# Designing a nanobody against a tapeworm thioredoxin-domain protein

The target is a thioredoxin domain-containing protein from Hymenolepididae, a family of tapeworms; the sequence shown may be only one domain of it. Proteins with this fold often carry a pair of cysteines that handle redox chemistry, and here Cys67 and Cys70 form such a motif, right after Trp66.

Target sequence: MSVMLLRKVISLASRVPASAPQNAISFSVANFAKRTGIVHVQNYKEFKEICIDNEAPVIADFFASWCKPCAELSRRFDFLMEKYEDKVCLAKVDIDKVDEIISEYEILATPTVIAIKNGKEVSRFTGLKESEVIEKFIKEHTN

The binder is a nanobody, a single antibody domain that grips its target mainly through three loops, CDR1, CDR2 and CDR3. Residues are numbered sequentially along each chain.

Starting nanobody: QVQLVESGGGLVQPGRSLRLSCAASGYDFSILAMAWYRQAPGKQRELVASILGKSRTNYADSVKGRFTISRDNGKNTVYLQMNSLKPEDTAVYYCNVFGSDYWGQGTQVTVSS

The two are predicted to dock like this:
Amino acid sequence: MSVMLLRKVISLASRVPASAPQNAISFSVANFAKRTGIVHVQNYKEFKEICIDNEAPVIADFFASWCKPCAELSRRFDFLMEKYEDKVCLAKVDIDKVDEIISEYEILATPTVIAIKNGKEVSRFTGLKESEVIEKFIKEHTN
Amino acid sequence: QVQLVESGGGLVQPGRSLRLSCAASGYDFSILAMAWYRQAPGKQRELVASILGKSRTNYADSVKGRFTISRDNGKNTVYLQMNSLKPEDTAVYYCNVFGSDYWGQGTQVTVSS
Repeated sequence: MSVMLLRKVISLASRVPASAPQNAISFSVANFAKRTGIVHVQNYKEFKEICIDNEAPVIADFFASWCKPCAELSRRFDFLMEKYEDKVCLAKVDIDKVDEIISEYEILATPTVIAIKNGKEVSRFTGLKESEVIEKFIKEHTN
Repeated sequence: QVQLVESGGGLVQPGRSLRLSCAASGYDFSILAMAWYRQAPGKQRELVASILGKSRTNYADSVKGRFTISRDNGKNTVYLQMNSLKPEDTAVYYCNVFGSDYWGQGTQVTVSS
């Protein structure tokens, strides 16, 4: 398995080398048993695969594109995840694309961040937080 | 803690218009769903209109086509534009964070000839 699977979200998205990935990332749906790093969830099927069926601990960032504090939280997460991308999945979930989760998780405001372990919610916070608070939340839910 | 403050109620003649406002406290989040309810004396509180996200709205049949719910982008403020008011619209109007126990104090709307 290529090392590219573990690092594909940030390093591949931010680079345009002519031939950096000689091998295409080969990844079947059946190989999603443990997924880490930053993942953008596009629909409810992906939400189940990435956030519920994932063996890795998950931090789900429920956001909306029209939500200004959501954008700032996402930038803070991106920076902090450099230290944790091999240990935890940060799932970025647009509530306008995956609206089933609104009632399922009783989302009242964005951003709402939910830690999920073994398919179950274990902790949450709502609203923009200082980077120190966010990092503490990540560390508490990495193991 | 979220606090909701309604304003814009009053006494008006039938056929006239009012615009209600509801402001929620807080700047570090965007409230996902807001609703307007109303309660006439001796009746149960009923849903009038709701807005989910930016523009996903729903209306009670009794107000459809006359009332419009809207919100400001980037703010936790919602509005209820009430046109072609009827005596049957007389009630206390309450703002609510939909799906929660967060309610405003209410604003009286009275439609009388």

Every structure and every binding outcome below is computed; nothing has been measured.

The site is a mostly nonpolar surface around the target's Trp66 and Cys67, bordered by Ile95, Ile102 and the loop from Ile107 to Thr110, with acidic Asp99 close by. In the starting model, CDR1 does most of the work. Binder Phe29, Ser30 and Leu32 pack against this surface, while the backbones of Asp28, Ser30 and Leu32 hydrogen-bond to the target backbone. From CDR2, Lys54 lies on Trp66 and Arg56 forms a salt bridge with Asp99.

Each mutant is compared with the parent, meaning the best design so far.

## 1. Tyrosine 27 to leucine

Q: Binder Tyr27, in CDR1, makes only slight contact with target Pro69. Would one anticipate the tyrosine 27 to leucine mutant to bind the target less well than the parent?

A: Yes, much weaker predicted binding is the result, and the parent stays. The model no longer settles on a reliable placement for the binder. Leucine lacks tyrosine's aromatic ring and hydroxyl, but so slight a contact does not explain so large a predicted loss.

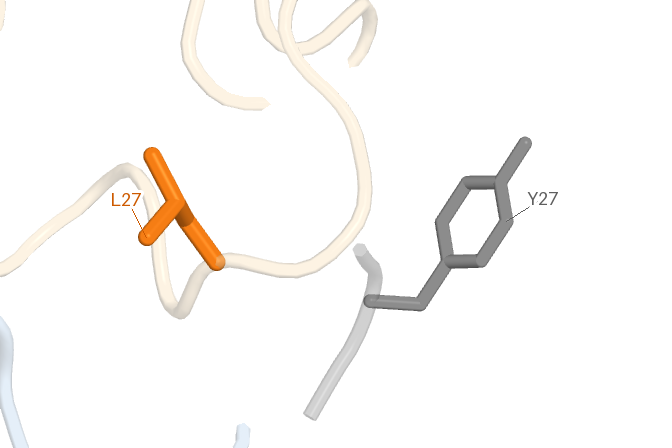
Tyrosine 27 to leucine, with the old side chain in gray and the new one in orange; no target residue, which would be blue, is close enough to be drawn. These views use one predicted model apiece and draw its polar contacts as dashes; only those that persist from model to model count as bonds in the text.

## 2. Isoleucine 31 to threonine

Q: Binder Ile31, in CDR1, lightly touches target Trp66, Leu108 and Ala109. With isoleucine 31 to threonine, is binding to the target tightened or loosened?

A: Loosened, and by a wide margin, the prediction says. The parent is kept. Again no trustworthy placement emerges, so there are no new contacts to read. One possible reason is that threonine is more polar than isoleucine, a poorer match for nonpolar neighbors.

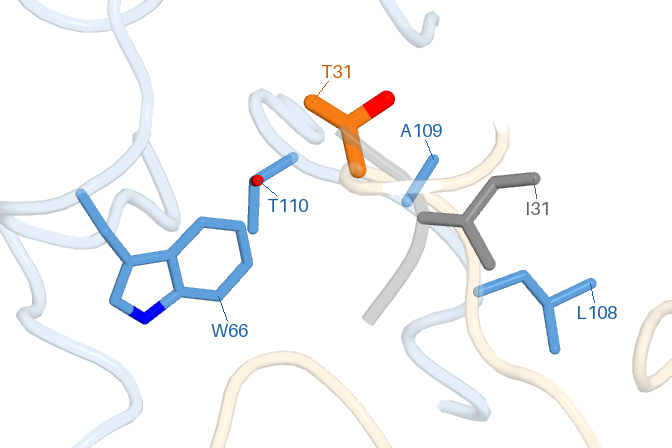
Isoleucine 31 to threonine, near target Trp66, Leu108, Ala109 and Thr110.

## 3. Leucine 32 to tryptophan

Q: Binder Leu32, in CDR1, packs against target Trp66, Ile95, Ile102 and Ile107, and its backbone hydrogen-bonds to that of Leu108. Could one say whether, after leucine 32 to tryptophan, the binder attaches to the target better than before?

A: No, it is predicted to attach far less well, and the parent stands. The binder shifts, and Trp32 packs on target Ala109 and Thr126 instead. Ile31 and Ala33 pick up backbone hydrogen bonds to Thr110 and Leu108, but Asp28 loses its bond to Leu128, Phe29 leaves Ala109 and Ser30 leaves Trp66. Tryptophan is probably too large for the space leucine fills.

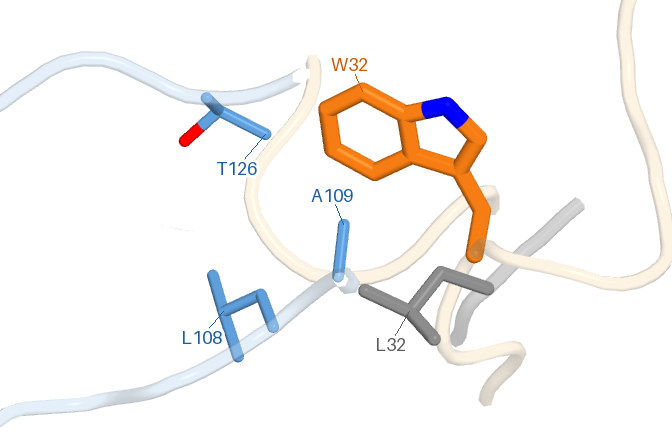
Leucine 32 to tryptophan, with the old binder laid onto the new pose, beside target Leu108, Ala109 and Thr126.

## 4. Serine 30 to isoleucine

Q: Binder Ser30, in CDR1, packs on target Trp66 and Cys67 while its backbone hydrogen-bonds to that of Thr110. Would one anticipate the serine 30 to isoleucine mutant to bind the target less well than the parent?

A: No, one would anticipate better binding, and this mutant becomes the parent. Ile30 keeps all those contacts and adds packing on Pro69. The likely reason is that a larger, nonpolar side chain covers more of this nonpolar patch.

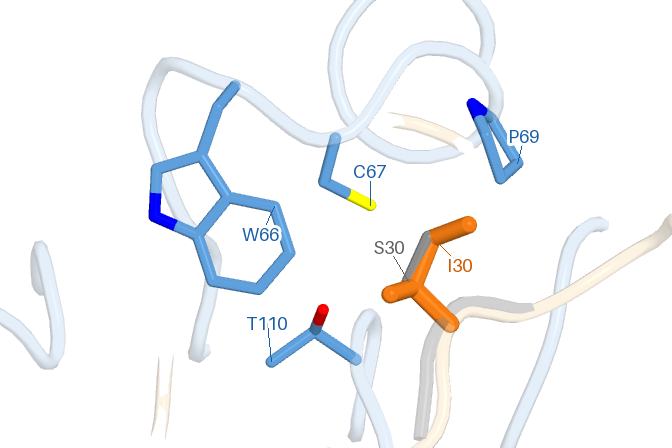
Serine 30 to isoleucine, with target Trp66, Cys67, Pro69 and Thr110.

## 5. Isoleucine 30 to valine, with leucine 52 to methionine

Q: Binder Ile30 packs on target Trp66, Cys67 and Pro69, with its backbone bonded to Thr110; Leu52, in CDR2, packs on Ile102. With both substitutions, is binding to the target tightened or loosened?

A: Seemingly neither: predicted binding is about the same, and the parent is retained. Val30 keeps every contact of Ile30, as might be expected of a slightly smaller side chain of the same kind. Met52 has no lasting contact with the target, a loss that shows no clear predicted cost here.

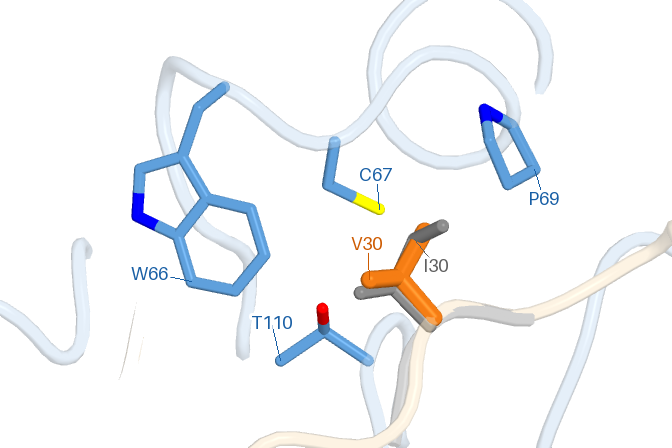
Isoleucine 30 to valine, with target Trp66, Cys67, Pro69 and Thr110.

## 6. Phenylalanine 29 to valine, with alanine 33 to valine

Q: In CDR1, binder Phe29 packs on target Ala109, and Ala33 only grazes Leu108. Could one say whether, after these two substitutions, the binder attaches to the target better than before?

A: No, it is predicted to attach less well, so the parent remains. Val29 still packs on Ala109 and reaches Thr126, and Val33 grazes Leu108 as alanine did, but neighboring Leu32 loses its packing on Ile95. Added bulk at 33 or lost aromatic surface at 29 could be responsible; the pair cannot be separated.

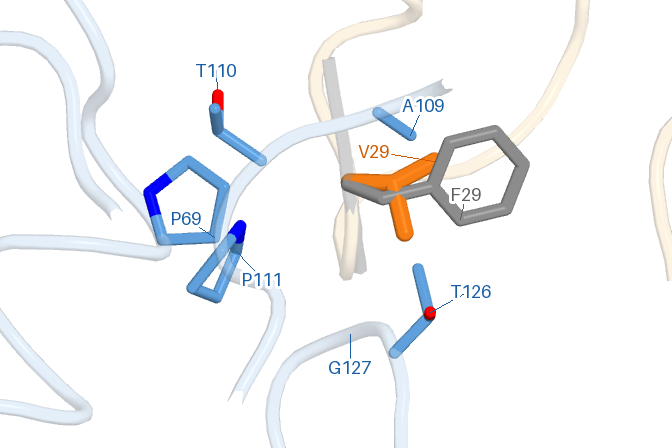
Phenylalanine 29 to valine, near target Pro69, Ala109, Thr110, Pro111, Thr126 and Gly127.

## 7. Serine 50 to leucine, with lysine 54 to isoleucine

Q: Both positions are in CDR2. Binder Ser50 has no lasting contact with the target, and Lys54 packs on Trp66. Would one anticipate this double mutant to bind the target less well than the parent?

A: No, better binding is predicted, and the double mutant becomes the parent. Leu50 now packs on target Val9, and Ile54 stays on Trp66. Arg56 adds a salt bridge with Asp96, while Leu52 gives up Ile102. Two more nonpolar side chains against a nonpolar surface plausibly help, though their shares are unknown.

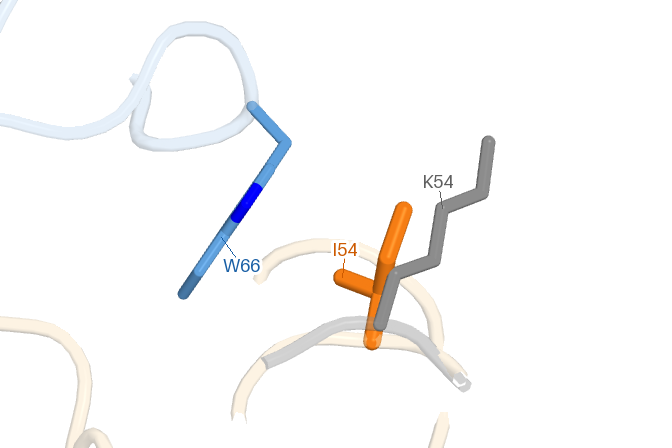
Lysine 54 to isoleucine, with the old binder laid onto the new pose, at target Trp66.

## 8. Isoleucine 30 to serine

Q: Binder Ile30 packs on target Trp66, Cys67 and Pro69, its backbone bonded to Thr110. With isoleucine 30 to serine, is binding to the target tightened or loosened?

A: Loosened, by the model's reckoning, and the parent holds. Ser30 keeps the backbone bond and the packing on Trp66 and Cys67 but loses Pro69. This mirrors the earlier serine-to-isoleucine result, and the same inference fits: serine is too small and polar to cover the patch as well.

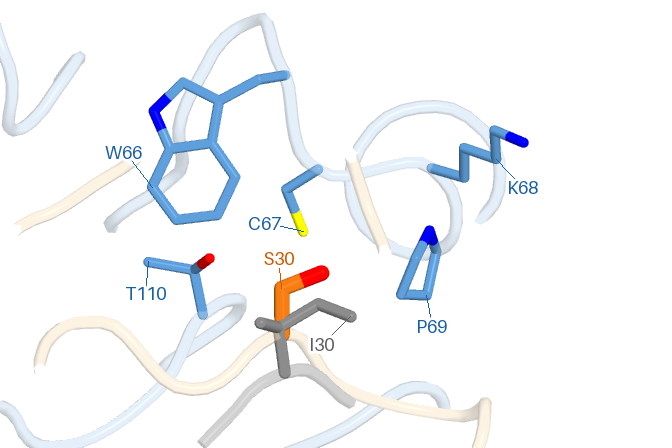
Isoleucine 30 to serine, with target Trp66, Cys67, Lys68, Pro69 and Thr110.

## 9. Isoleucine 30 to valine, with leucine 52 to aspartate

Q: Binder Ile30 has the contacts just described, and Leu52 now packs on target Ile10. Could one say whether, after both substitutions, the binder attaches to the target better than before?

A: No, it is predicted to attach less well, and the parent stays. Val30 again keeps all of isoleucine's contacts. Asp52 holds nothing steadily, and Arg56 loses its salt bridges with Asp96 and Asp99, though Leu32 gains packing on Leu108. A negative charge at 52 may draw Arg56 away from the target's acids.

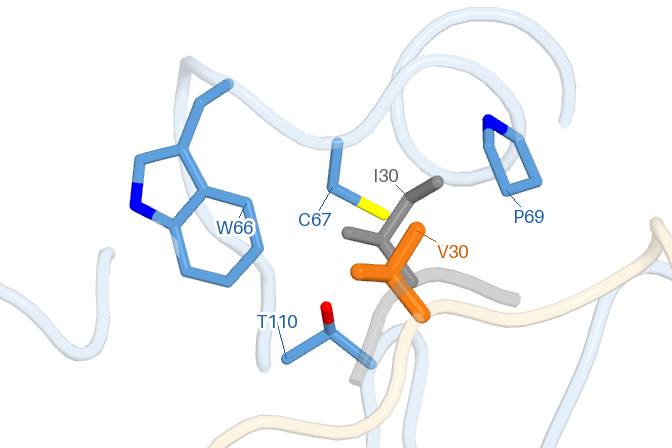
Isoleucine 30 to valine, with target Trp66, Cys67, Pro69 and Thr110.

## 10. Isoleucine 31 to valine, with arginine 56 to glycine

Q: Binder Ile31 lightly touches target Leu108 and Ala109. Arg56, in CDR2, packs on Ala13 and forms salt bridges with Asp96 and Asp99. Would one anticipate this double mutant to bind the target less well than the parent?

A: Yes, the predicted binding is weaker, and the parent is unchanged. Val31 keeps the same light touches, whereas Gly56 only brushes Met1. The lost charge pairing is the likelier cause, though the two substitutions were not tested apart.

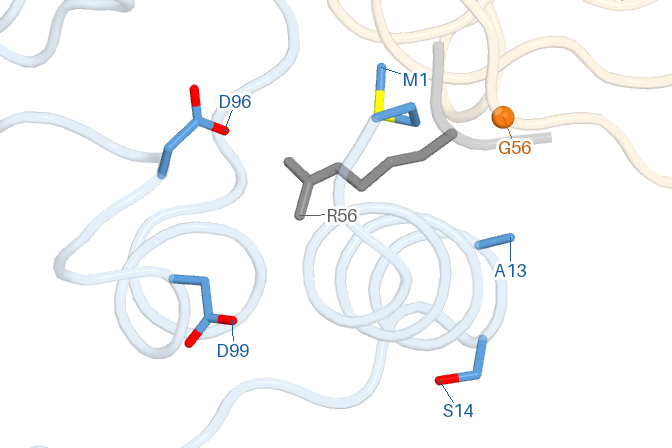
Arginine 56 to glycine, with target Met1, Ala13, Ser14, Asp96 and Asp99.

## 11. Phenylalanine 29 to glycine, with arginine 56 to leucine

Q: Binder Phe29 packs on target Ala109, and Arg56 holds Ala13, Asp96 and Asp99 as before. With both substitutions, is binding to the target tightened or loosened?

A: Loosened, and heavily, according to the prediction; the parent carries on. Gly29 and Leu56 make only faint contacts. Tyr27 moves onto Ala109, and its side chain hydrogen-bonds to the backbone of Thr110 and Pro111, but Ile30 loses Pro69 and Leu32 loses Ile102. Losing an aromatic ring and a positive charge together plausibly outweighs those gains.

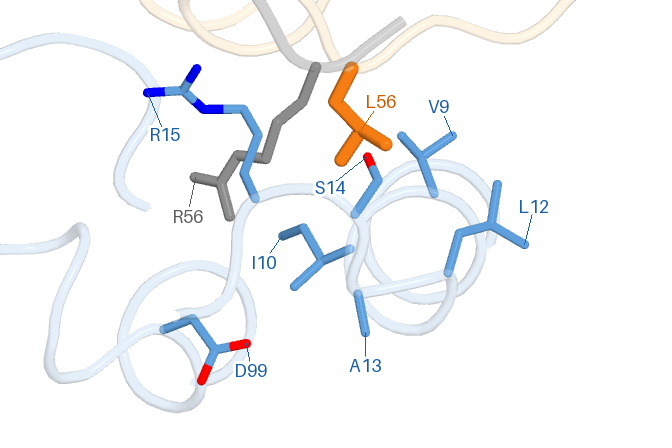
Arginine 56 to leucine, with target Val9, Ile10, Leu12, Ala13, Ser14, Arg15 and Asp99.

## 12. Isoleucine 31 to valine, with alanine 33 to proline

Q: Binder Ile31 lightly touches target Leu108 and Ala109, and Ala33 grazes Leu108. Could one say whether, after both substitutions, the binder attaches to the target better than before?

A: No, it is predicted to attach far less well, and the parent is kept. The model finds no dependable placement. Valine 31 kept its light contacts in an earlier mutant, so suspicion falls on proline, whose ring stiffens the backbone, but no mutant tests it alone.

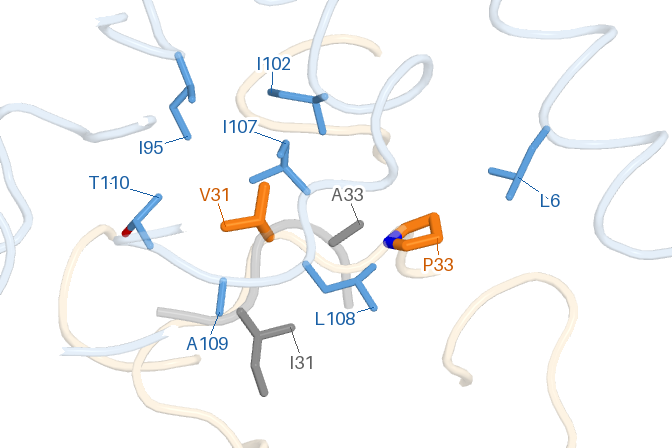
Isoleucine 31 to valine and alanine 33 to proline, near target Leu6, Ile95, Ile102, Ile107, Leu108, Ala109 and Thr110.

## 13. Glycine 99 to threonine, with serine 100 to leucine

Q: In CDR3, binder Gly99 lightly touches target Met1 and Leu108, and Ser100 touches Leu108. Would one anticipate this double mutant to bind the target less well than the parent?

A: Yes, a loss of predicted binding follows, so the parent stays. Thr99 now packs on Leu108, while Leu100 finds no lasting contact. The contacts alone do not explain the predicted loss.

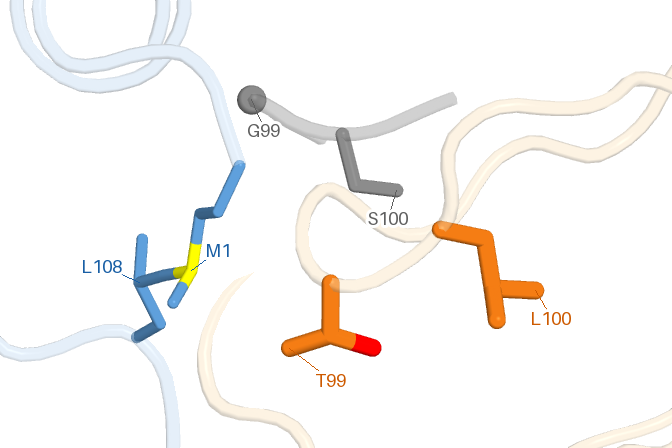
Glycine 99 to threonine and serine 100 to leucine, with the old binder laid onto the new pose, near target Met1 and Leu108.

## 14. Glycine 99 to valine

Q: Binder Gly99 lightly touches target Met1 and Leu108. With glycine 99 to valine alone, is binding to the target tightened or loosened?

A: Loosened, by the look of the prediction, and the parent remains. Val99 still grazes Leu108 but no longer reaches Met1. That is a small change, so the reason is uncertain; perhaps this spot has little room for any side chain.

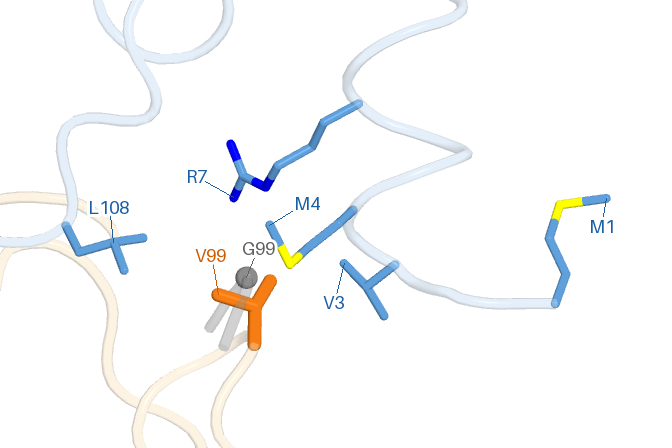
Glycine 99 to valine, near target Met1, Val3, Met4, Arg7 and Leu108.

## 15. Glycine 53 to aspartate

Q: Binder Gly53, in CDR2, just touches target Trp66. Could one say whether, after glycine 53 to aspartate, the binder attaches to the target better than before?

A: No, it is predicted to attach less well, and the parent holds. Yet Asp53 packs on Trp66, and Leu32 gains packing on Leu108, Ala109 and Thr110. More contact does not bring better predicted binding here; a charged group set against a largely nonpolar ring may be part of the cost.

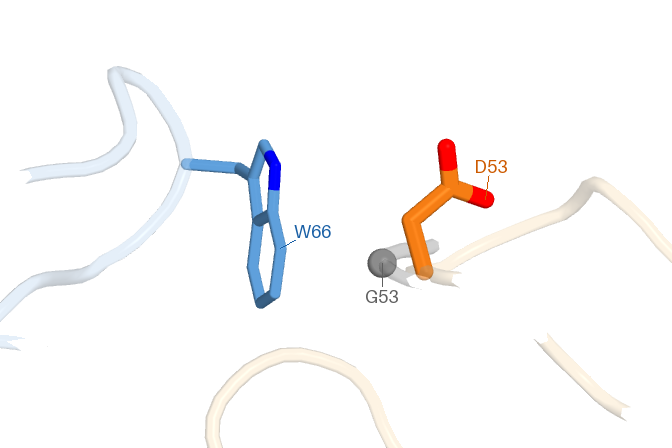
Glycine 53 to aspartate, at target Trp66.

## 16. Aspartate 28 to leucine, with phenylalanine 29 to serine

Q: Binder Asp28 packs on target Leu128 and bonds to it backbone to backbone, while Phe29 packs on Ala109. Would one anticipate this double mutant to bind the target less well than the parent?

A: Yes, it is predicted to bind less well, and the parent is not replaced. Leu28 keeps both of aspartate's contacts, but Ser29 makes only light touches around Ala109. Serine's small, polar side chain is the likelier weakness, though the pair was tested only together.

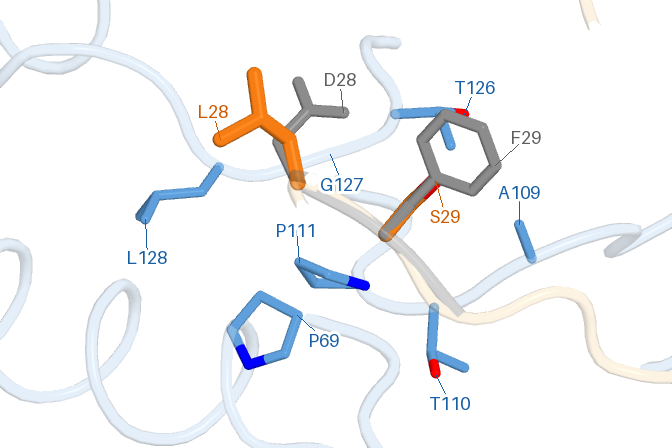
Aspartate 28 to leucine and phenylalanine 29 to serine, near target Pro69, Ala109, Thr110, Pro111, Thr126, Gly127 and Leu128.

## The best design

The overall best is the mutant from trial 7. It differs from the start by serine 30 to isoleucine, serine 50 to leucine and lysine 54 to isoleucine, and its predicted binding is far better than the starting nanobody's.

Best nanobody: QVQLVESGGGLVQPGRSLRLSCAASGYDFIILAMAWYRQAPGKQRELVALILGISRTNYADSVKGRFTISRDNGKNTVYLQMNSLKPEDTAVYYCNVFGSDYWGQGTQVTVSS

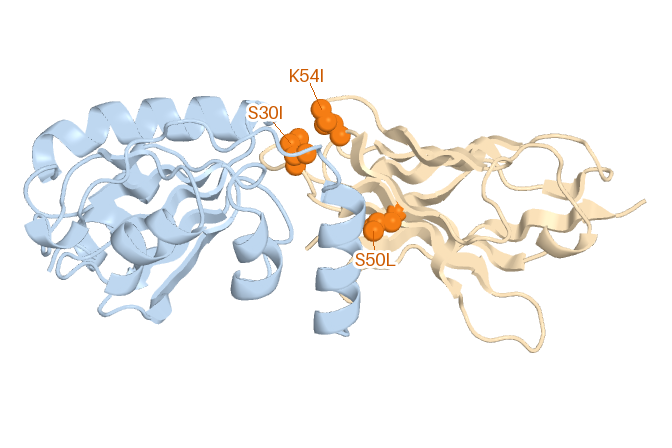
The whole complex, with the target in pale blue, the binder in pale orange and the side chains that differ from the start as orange spheres.

## What this target wants from a binder

The predictions favor a nonpolar CDR1 pressed against the target's Trp66, Pro69 and Ala109. Position 30 wants a branched, nonpolar side chain: isoleucine beats serine in both directions, and valine keeps its contacts. Leucine suits position 32, where tryptophan displaces the binder. Phenylalanine looks best at 29, since valine, glycine and serine all fare worse, though always alongside another substitution. Tyr27 and Ile31 deserve caution: their contacts are slight, yet leucine at 27 and threonine at 31 are each predicted to be very costly.

In CDR2, the predictions favor nonpolar side chains at 50 and 54, facing Val9 and Trp66, although these were tested only as a pair. Position 56 appears to want arginine's positive charge, opposite Asp96 and Asp99; both replacements do worse, again in company. Acidic residues at 52 and 53 are best avoided, with the evidence clearer at 53, where aspartate was tried alone.

In CDR3, glycine is favored at 99. Phe98, which packs on target Leu5 and Leu6 in the best design, was never varied, so its importance remains open. Finally, proline at 33 looks risky, and added contacts alone are no guarantee of better predicted binding.